Scientist: The target is a secretion system C-terminal sorting domain-containing protein from an unclassified Pedobacter.

Target sequence: MATANKNLITTQSELGTDGLITERGIKAYPNPLKETLNVSWGSPDKIFLKSLDVYSVGGNRVFSMSYKPDERQATITFQQLPPGTYLLVGRYSDSKTETIKLIKY

Starting nanobody, numbered sequentially: QVQLQESGGGLVQSGGSLRLSCAASRNISSFNSMGWYRQAPGNQRELVASIFEGDIRFYVDSVKGRFTISRDIAENTVYLQMNSLNPEDTAVYYCKGVEQYGDNPTNYWGKGTQVTVSS

Backbone model:
């Protein structure tokens, strides 16, 4: 498992940081995306990703899925969603979160 | 049916601060998100800030560092703290709530509160 893949992603932030991955290791690509987002995540010792949600910045939740402790990746389809900014939110088993700003064409 | 009631608007000098409140008629923890929008005369209503489940916050660039969205679930209230106000912030501010069960979101809007920033 790759650790966080960049030094500059060690800081947690509630604001959309232009697609940067936090230290828990969620990666989302391509970003910007057109139709399909590939998401992978790290699983720190004894902690797992419980869910992914995607919100439009206006507040609508456009995707929600729960994951098992042994899952490490997902594919999310944006094909029928308008171009714009979205937030990908990962929620971990210890109630902490990671947020990635997504740009969809 | 949910009702949203804004308060805290008014006249303030440039550089000043205001705190807007948005009281909901029932439990705001059921909302997927809440947010603040604003509309100046002759313009379209625009997003200012959103708050999501888990107190995840989003701000448009023009207000980052000056505005803070927050909520108090026990009081069923969402706040917008506005600091370092300038005349370009003059607008009617609207509270929005998004409640979503399954596939269909329901959007609730307040009636708005006027914020006027004098130079």
């Amino acid at each position: 498992m790759a650790t966080a893949n960049k030094n500059l992603i060690t800081t947690q932030s509630e604001l959309g940081t232009d697609g940067l991955i936090t230290e828990r290791g969620i990666k989302a690509y391509p970003n910007p995306l057109k139709e399909t987002l590939n998401v992978s995540w790290g699983s720190p010792d004894k902690i797992f990703l419980k869910s992914l949600d995607v919100y439009s910045v206006g507040g609508n939740r456009v995707f929600s899925m729960s994951y098992k402790p042994d899952e490490r990746q997902a594919t999310i389809t944006f094909q029928q969603l308008p171009p714009g900014t979205y937030l990908l939110v990962g929620r971990y088993s210890d109630s902490k979160t990671e947020t990635i700003k997504l740009i969809k064409y | 049916q949910v009702q949203l009631q804004e308060s805290g608007g008014g006249l303030v000098q440039s550089g000043g601060s205001l705190r807007l409140s948005c009281a909901a008629s029932r439990n705001i923890s059921s909302f997927n998100s809440m947010g603040w929008y604003r509309q100046a005369p002759g313009n379209q209503r625009e997003l200012v800030a959103s708050i999501f489940e888990g107190d995840i916050r989003f701000y448009v660039d023009s207000v980052k560092g000056r505005f803070t969205i927050s909520r108090d679930i026990a009081e069923n209230t969402v706040y917008l703290q506005m600091n370092s106000l300038n005349p370009e912030d003059t607008a009617v501010y609207y509270c929005k709530g998004v409640e979503q069960y399954g596939d269909n979101p329901t959007n609730y809007w307040g009636k708005g509160t006027q914020v006027t920033v004098s130079s």

Colleague: However plausible, the structures and binding effects here are computed, not measured.

Scientist: What does the first round, D103Y in the binder's CDR3, do?

Colleague: D103 has no stable contact with the target. The mutant is predicted to bind more tightly and becomes the best design so far. Y103 lies against target V62 and F63 and hydrogen-bonds to the S64 backbone, so tyrosine probably supplies reach and nonpolar surface that aspartate lacks.

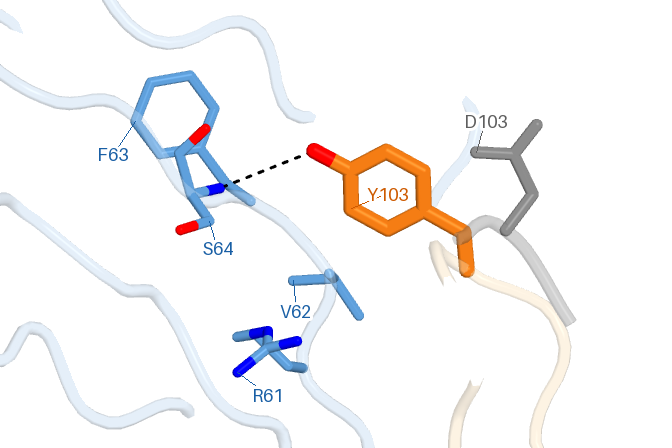
D103Y, with the old side chain gray, the new one orange, and target R61, V62, F63 and S64 blue. Here and below, any dashes link polar atoms that lie close in one sampled model; some don't hold up in repeat predictions, and the text doesn't count them.

Scientist: And F58L/Y103W on top of that?

Colleague: Besides replacing that tyrosine, it changes CDR2's F58, which rests on target V57 and L87. Predicted binding is much weaker, so both mutations are dropped. L58 no longer reaches L87, and W103 keeps the packing but loses the hydrogen bond. Binder N32 and F52 also lose contacts. Either mutation could be responsible.

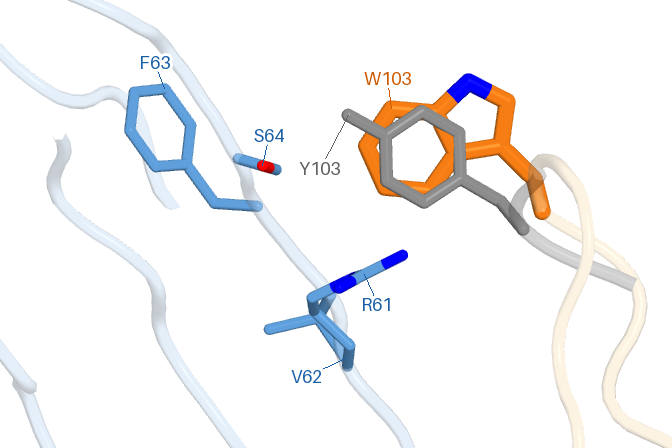
Y103W beside target R61, V62, F63 and S64.

Scientist: What about S33Y/F58W?

Colleague: S33, in CDR1, sits against target G59 and hydrogen-bonds to its backbone, while F58 covers target V57 and L87. This pair is predicted to bind far more weakly and is discarded. No reliable bound arrangement emerges, so crowding by the larger rings is only a guess.

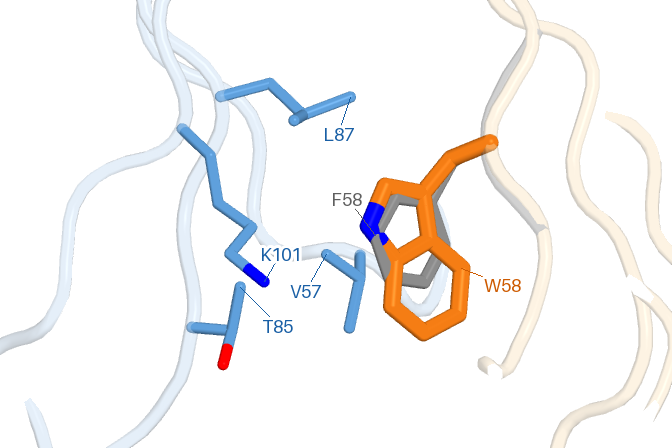
F58W overlaid on the earlier design's pose, with target V57, T85, L87 and K101.

Scientist: How does E99R/N104D fare?

Colleague: Neither CDR3 residue touches the target consistently. Predicted binding is about the same, and the best design so far stands. The new side chains also make no lasting contact, which may explain the indifference, although binder N32 loses its hydrogen bond to target G59.

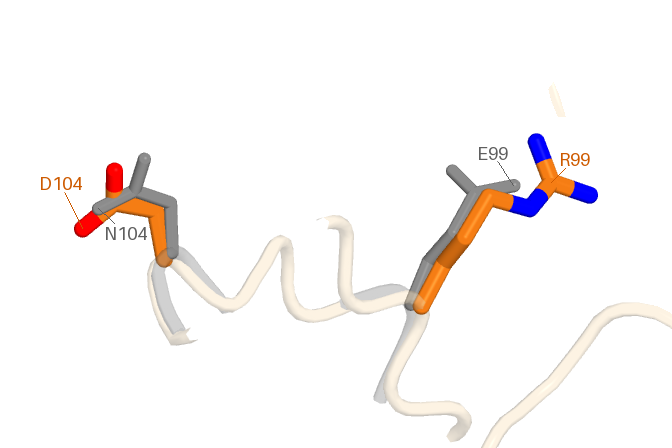
E99R and N104D, with no target residue near enough to draw.

Scientist: Suppose the arginine has another partner, as in S50T/E99R?

Colleague: S50, in CDR2, hydrogen-bonds to the backbone of target V57, and E99 has no steady partner. The design is predicted to bind more tightly, and both mutations carry forward. T50 keeps that bond, R99 stays unengaged, and binder N32 again loses its bond, so the contacts don't explain the gain.

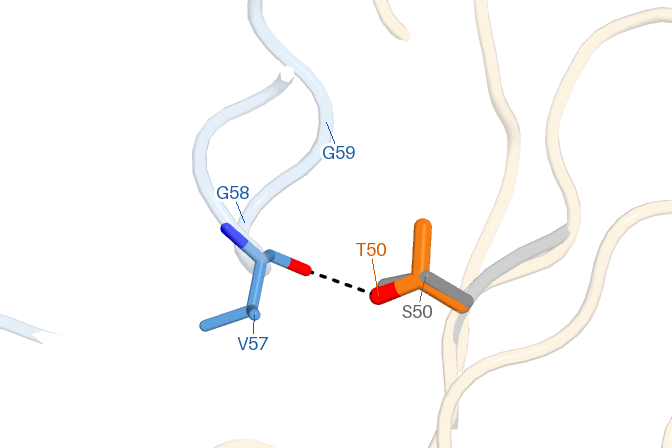
S50T beside target V57, G58 and G59.

Scientist: What happens with S33P/I56G?

Colleague: S33 bonds to target G59, and CDR2's I56 leans on target V89. Binding is predicted to weaken, and neither is kept. P33 touches target Y55 and G59 but has no hydroxyl to bond with, while G56 only grazes T97 and T99. Binder N32 and Y37 gain contacts as T50 and F52 lose some, suggesting a shifted, poorer fit.

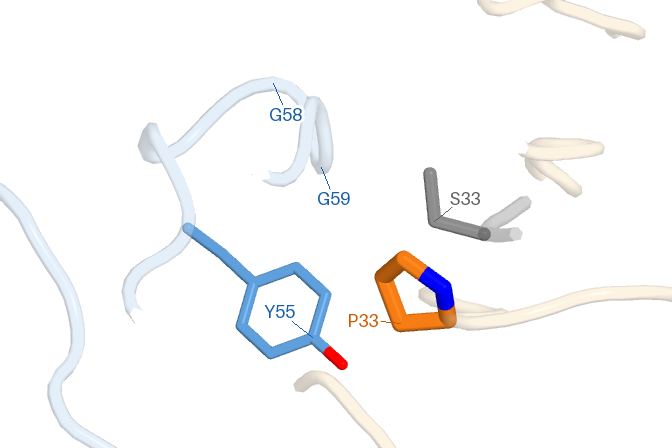
S33P beside target Y55, G58 and G59.

Scientist: And T50W/G54R, both in CDR2?

Colleague: T50 bonds to the target's V57 backbone, and G54 just brushes target R91. The prediction is much weaker binding, so the pair is set aside. The binder cannot be placed with confidence. Tryptophan may be too large for a site that accepts serine and threonine, but this round doesn't separate the mutations.

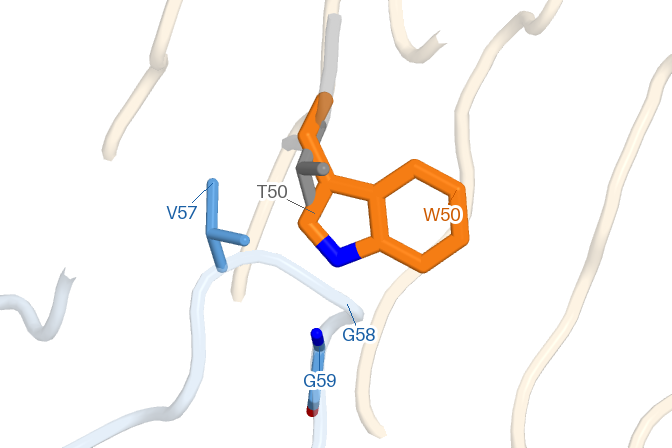
T50W beside target V57, G58 and G59.

Scientist: What does S33L do alone?

Colleague: It replaces the serine that touches and bonds to target G59. The variant is expected to bind far more weakly, so serine stays. There is no dependable pose to inspect, but this round isolates position 33, which probably needs a small hydrogen-bonding group so near the target's backbone.

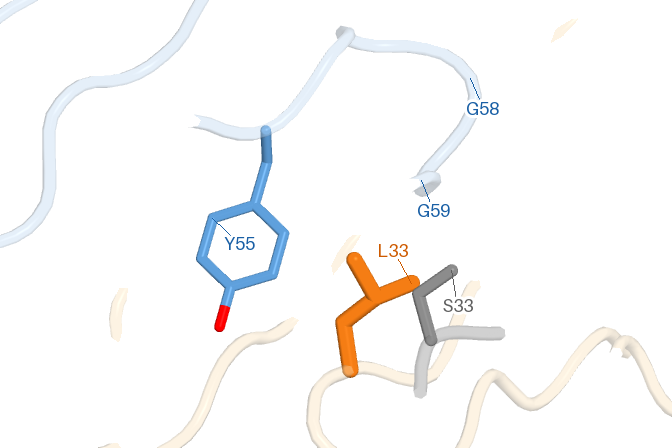
S33L beside target Y55, G58 and G59.

Scientist: How about G54R/Q100W?

Colleague: G54 skims target R91, while CDR3's Q100 lies along target R61 and bonds to its backbone. Tighter binding is predicted, making this the best design so far. W100 spreads across target Y55, N60 and R61 and bonds to the G59 backbone. R54 packs against R91 despite their shared positive charge. Added contact surface at either position could account for the gain.

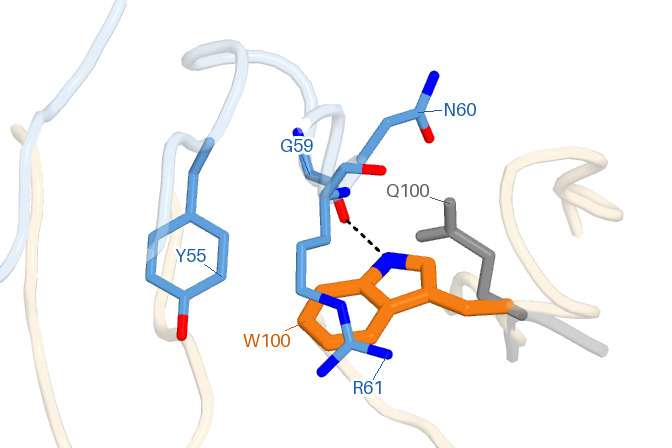
Q100W beside target Y55, G59, N60 and R61.

Scientist: Where does S33Q/G102V lead?

Colleague: S33 holds its bond to target G59, and CDR3's G102 lightly touches target R61. This design is predicted to bind much more weakly and is dropped. Its pose is too uncertain to read. The result fits a need for serine at 33, though V102 may contribute.

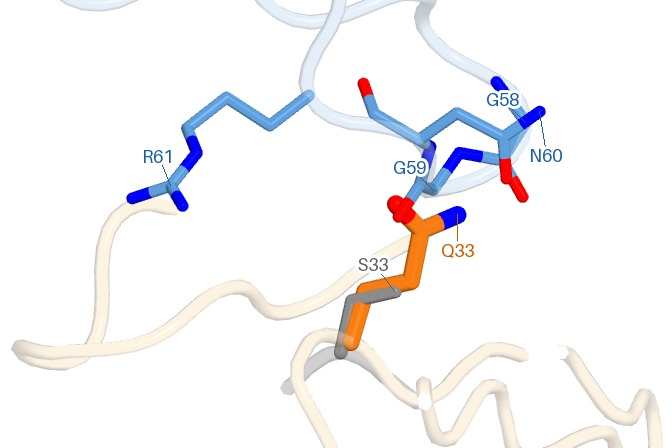
S33Q overlaid on the earlier design's pose, with target G58, G59, N60 and R61.

Scientist: What of T50S/E53P?

Colleague: T50 bonds to target V57, and CDR2's E53 makes only glancing contact with target Y55. The pair is predicted to bind more tightly and is adopted. S50 keeps the bond, P53 still only grazes Y55, and the binder's framework Y37 gains a hydrogen bond to the target's G58 backbone. Proline might stiffen the loop, or losing a negative charge might help, but neither mutation is tested alone.

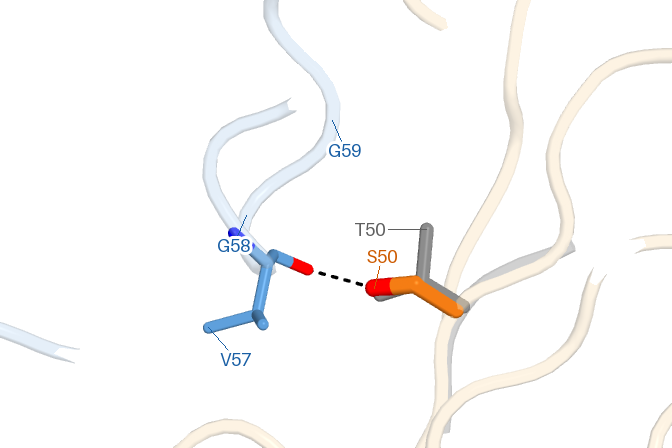
T50S beside target V57, G58 and G59.

Scientist: And R54A/W100Q?

Colleague: R54 rests against target R91, and W100 covers target Y55, N60 and R61. Modelled binding is far weaker, so both stay as they were. A54 hardly reaches R91, and Q100 contacts only R61. Although binder P53 settles onto Y55, the lost packing probably matters more, with each position's share unresolved.

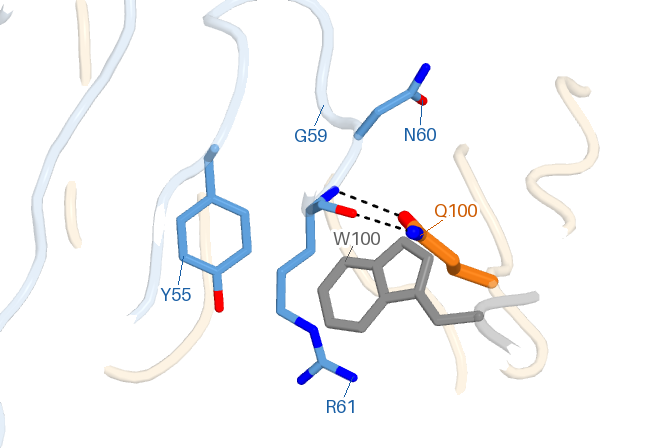
W100Q beside target Y55, G59, N60 and R61.

Scientist: What comes of W100Y/P105S?

Colleague: W100 has that same patch and its bond to target G59, while CDR3's P105 touches target N60. The variant is predicted to bind more weakly and isn't kept. Both new residues retain those partners. Binder Y37 loses its bond, but P53 and G102 gain contacts, so the contacts give no clear explanation. A smaller ring or a looser loop may be the cost.

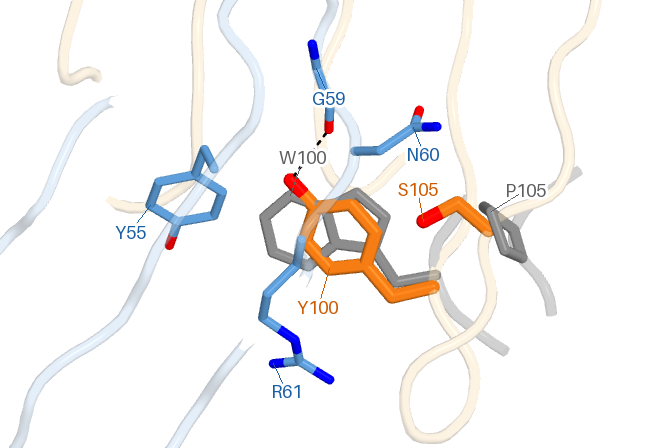
W100Y and P105S beside target Y55, G59, N60 and R61.

Scientist: And P105L by itself?

Colleague: Here only the proline against target N60 changes. Much weaker binding is predicted, and proline remains. No trustworthy complex results, but leucine may fit poorly or remove a backbone constraint that shapes CDR3.

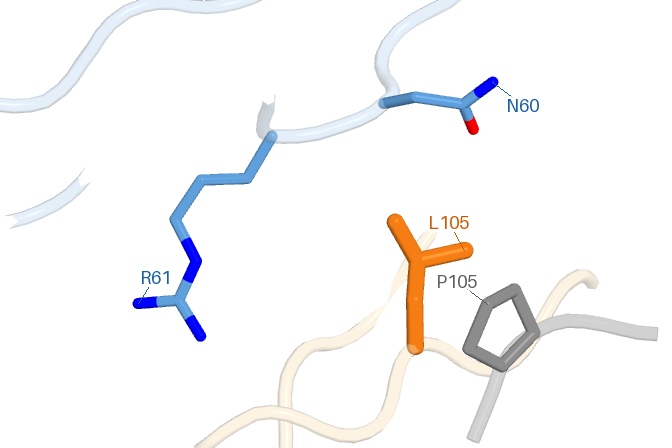
P105L beside target N60 and R61.

Scientist: How does F52L/F58T turn out?

Colleague: In CDR2, F52 contacts target Y55, V57, G59 and L87, and F58 now covers V57, T85 and L87. The mutant is expected to bind far more weakly and is rejected. Its placement is unresolved, but smaller side chains plausibly leave this largely nonpolar patch poorly covered.

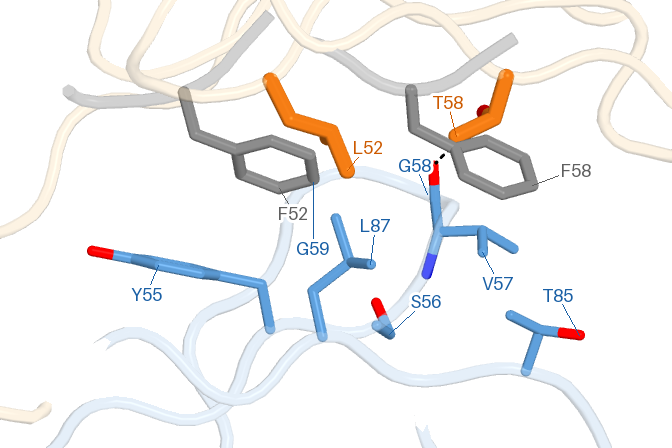
F52L and F58T near target Y55, V57, G59, T85 and L87.

Scientist: What about F52L/F58N?

Colleague: It replaces the same rings over target V57 and L87. Predicted binding is again much weaker, with no reliable pose, so both phenylalanines stay. Lost aromatic packing is the likely cause, though both rounds include F52L and cannot tell us which ring matters more.

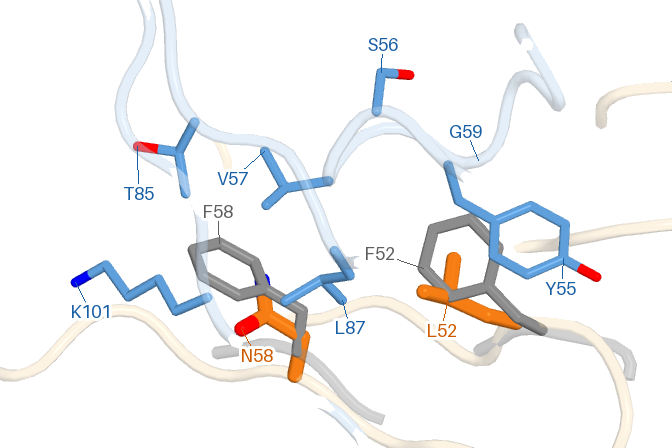
F52L and F58N near target Y55, V57, G59, T85, L87 and K101.

Scientist: Which design is best overall?

Colleague: The one from the T50S/E53P round. It carries E53P/G54R/E99R/Q100W/D103Y, with position 50 back to serine. It is predicted to bind far more tightly than the start, and its interface is modelled with confidence.

Final sequence: QVQLQESGGGLVQSGGSLRLSCAASRNISSFNSMGWYRQAPGNQRELVASIFPRDIRFYVDSVKGRFTISRDIAENTVYLQMNSLNPEDTAVYYCKGVRWYGYNPTNYWGKGTQVTVSS

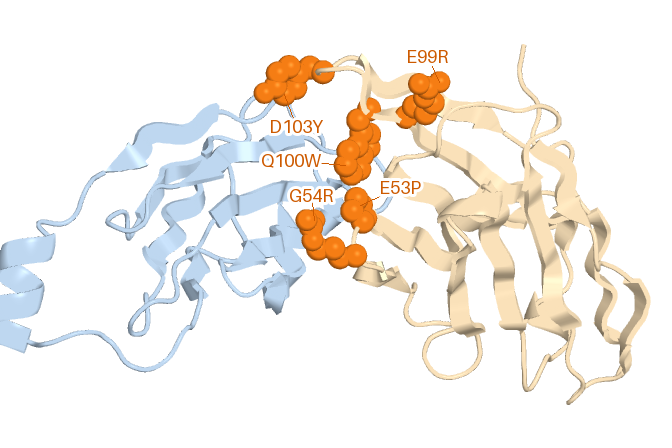
The final complex, with the target pale blue, the binder pale orange, and side chains that differ from the start as orange spheres.

Scientist: So what does this target want from a binder?

Colleague: The predictions favor hydrogen bonds to the backbone of its V57 to G59 loop, surrounded by packing. Binder S33 and W100 bond to G59, Y37 and K96 to G58, and S50 to V57. Glycines leave backbone accessible, which probably explains why small hydroxyl side chains suit this site: serine at 33, and serine or threonine at 50.

Around that core, they favor binder F52 and F58 over target V57 and L87, and I56 against V89. Tryptophan at 100 does well together with arginine at 54, and proline is preferred at 105. Tyrosine improves on aspartate at 103, though it touches target M1 in the final model, so its exact partner is uncertain.

The predictions argue against bulk at 33 and probably 50, shrinking the CDR2 phenylalanines together, trimming R54 and W100 together, and replacing P105. Many of these preferences come from paired mutations, so they are firmer for the pairs than for single residues.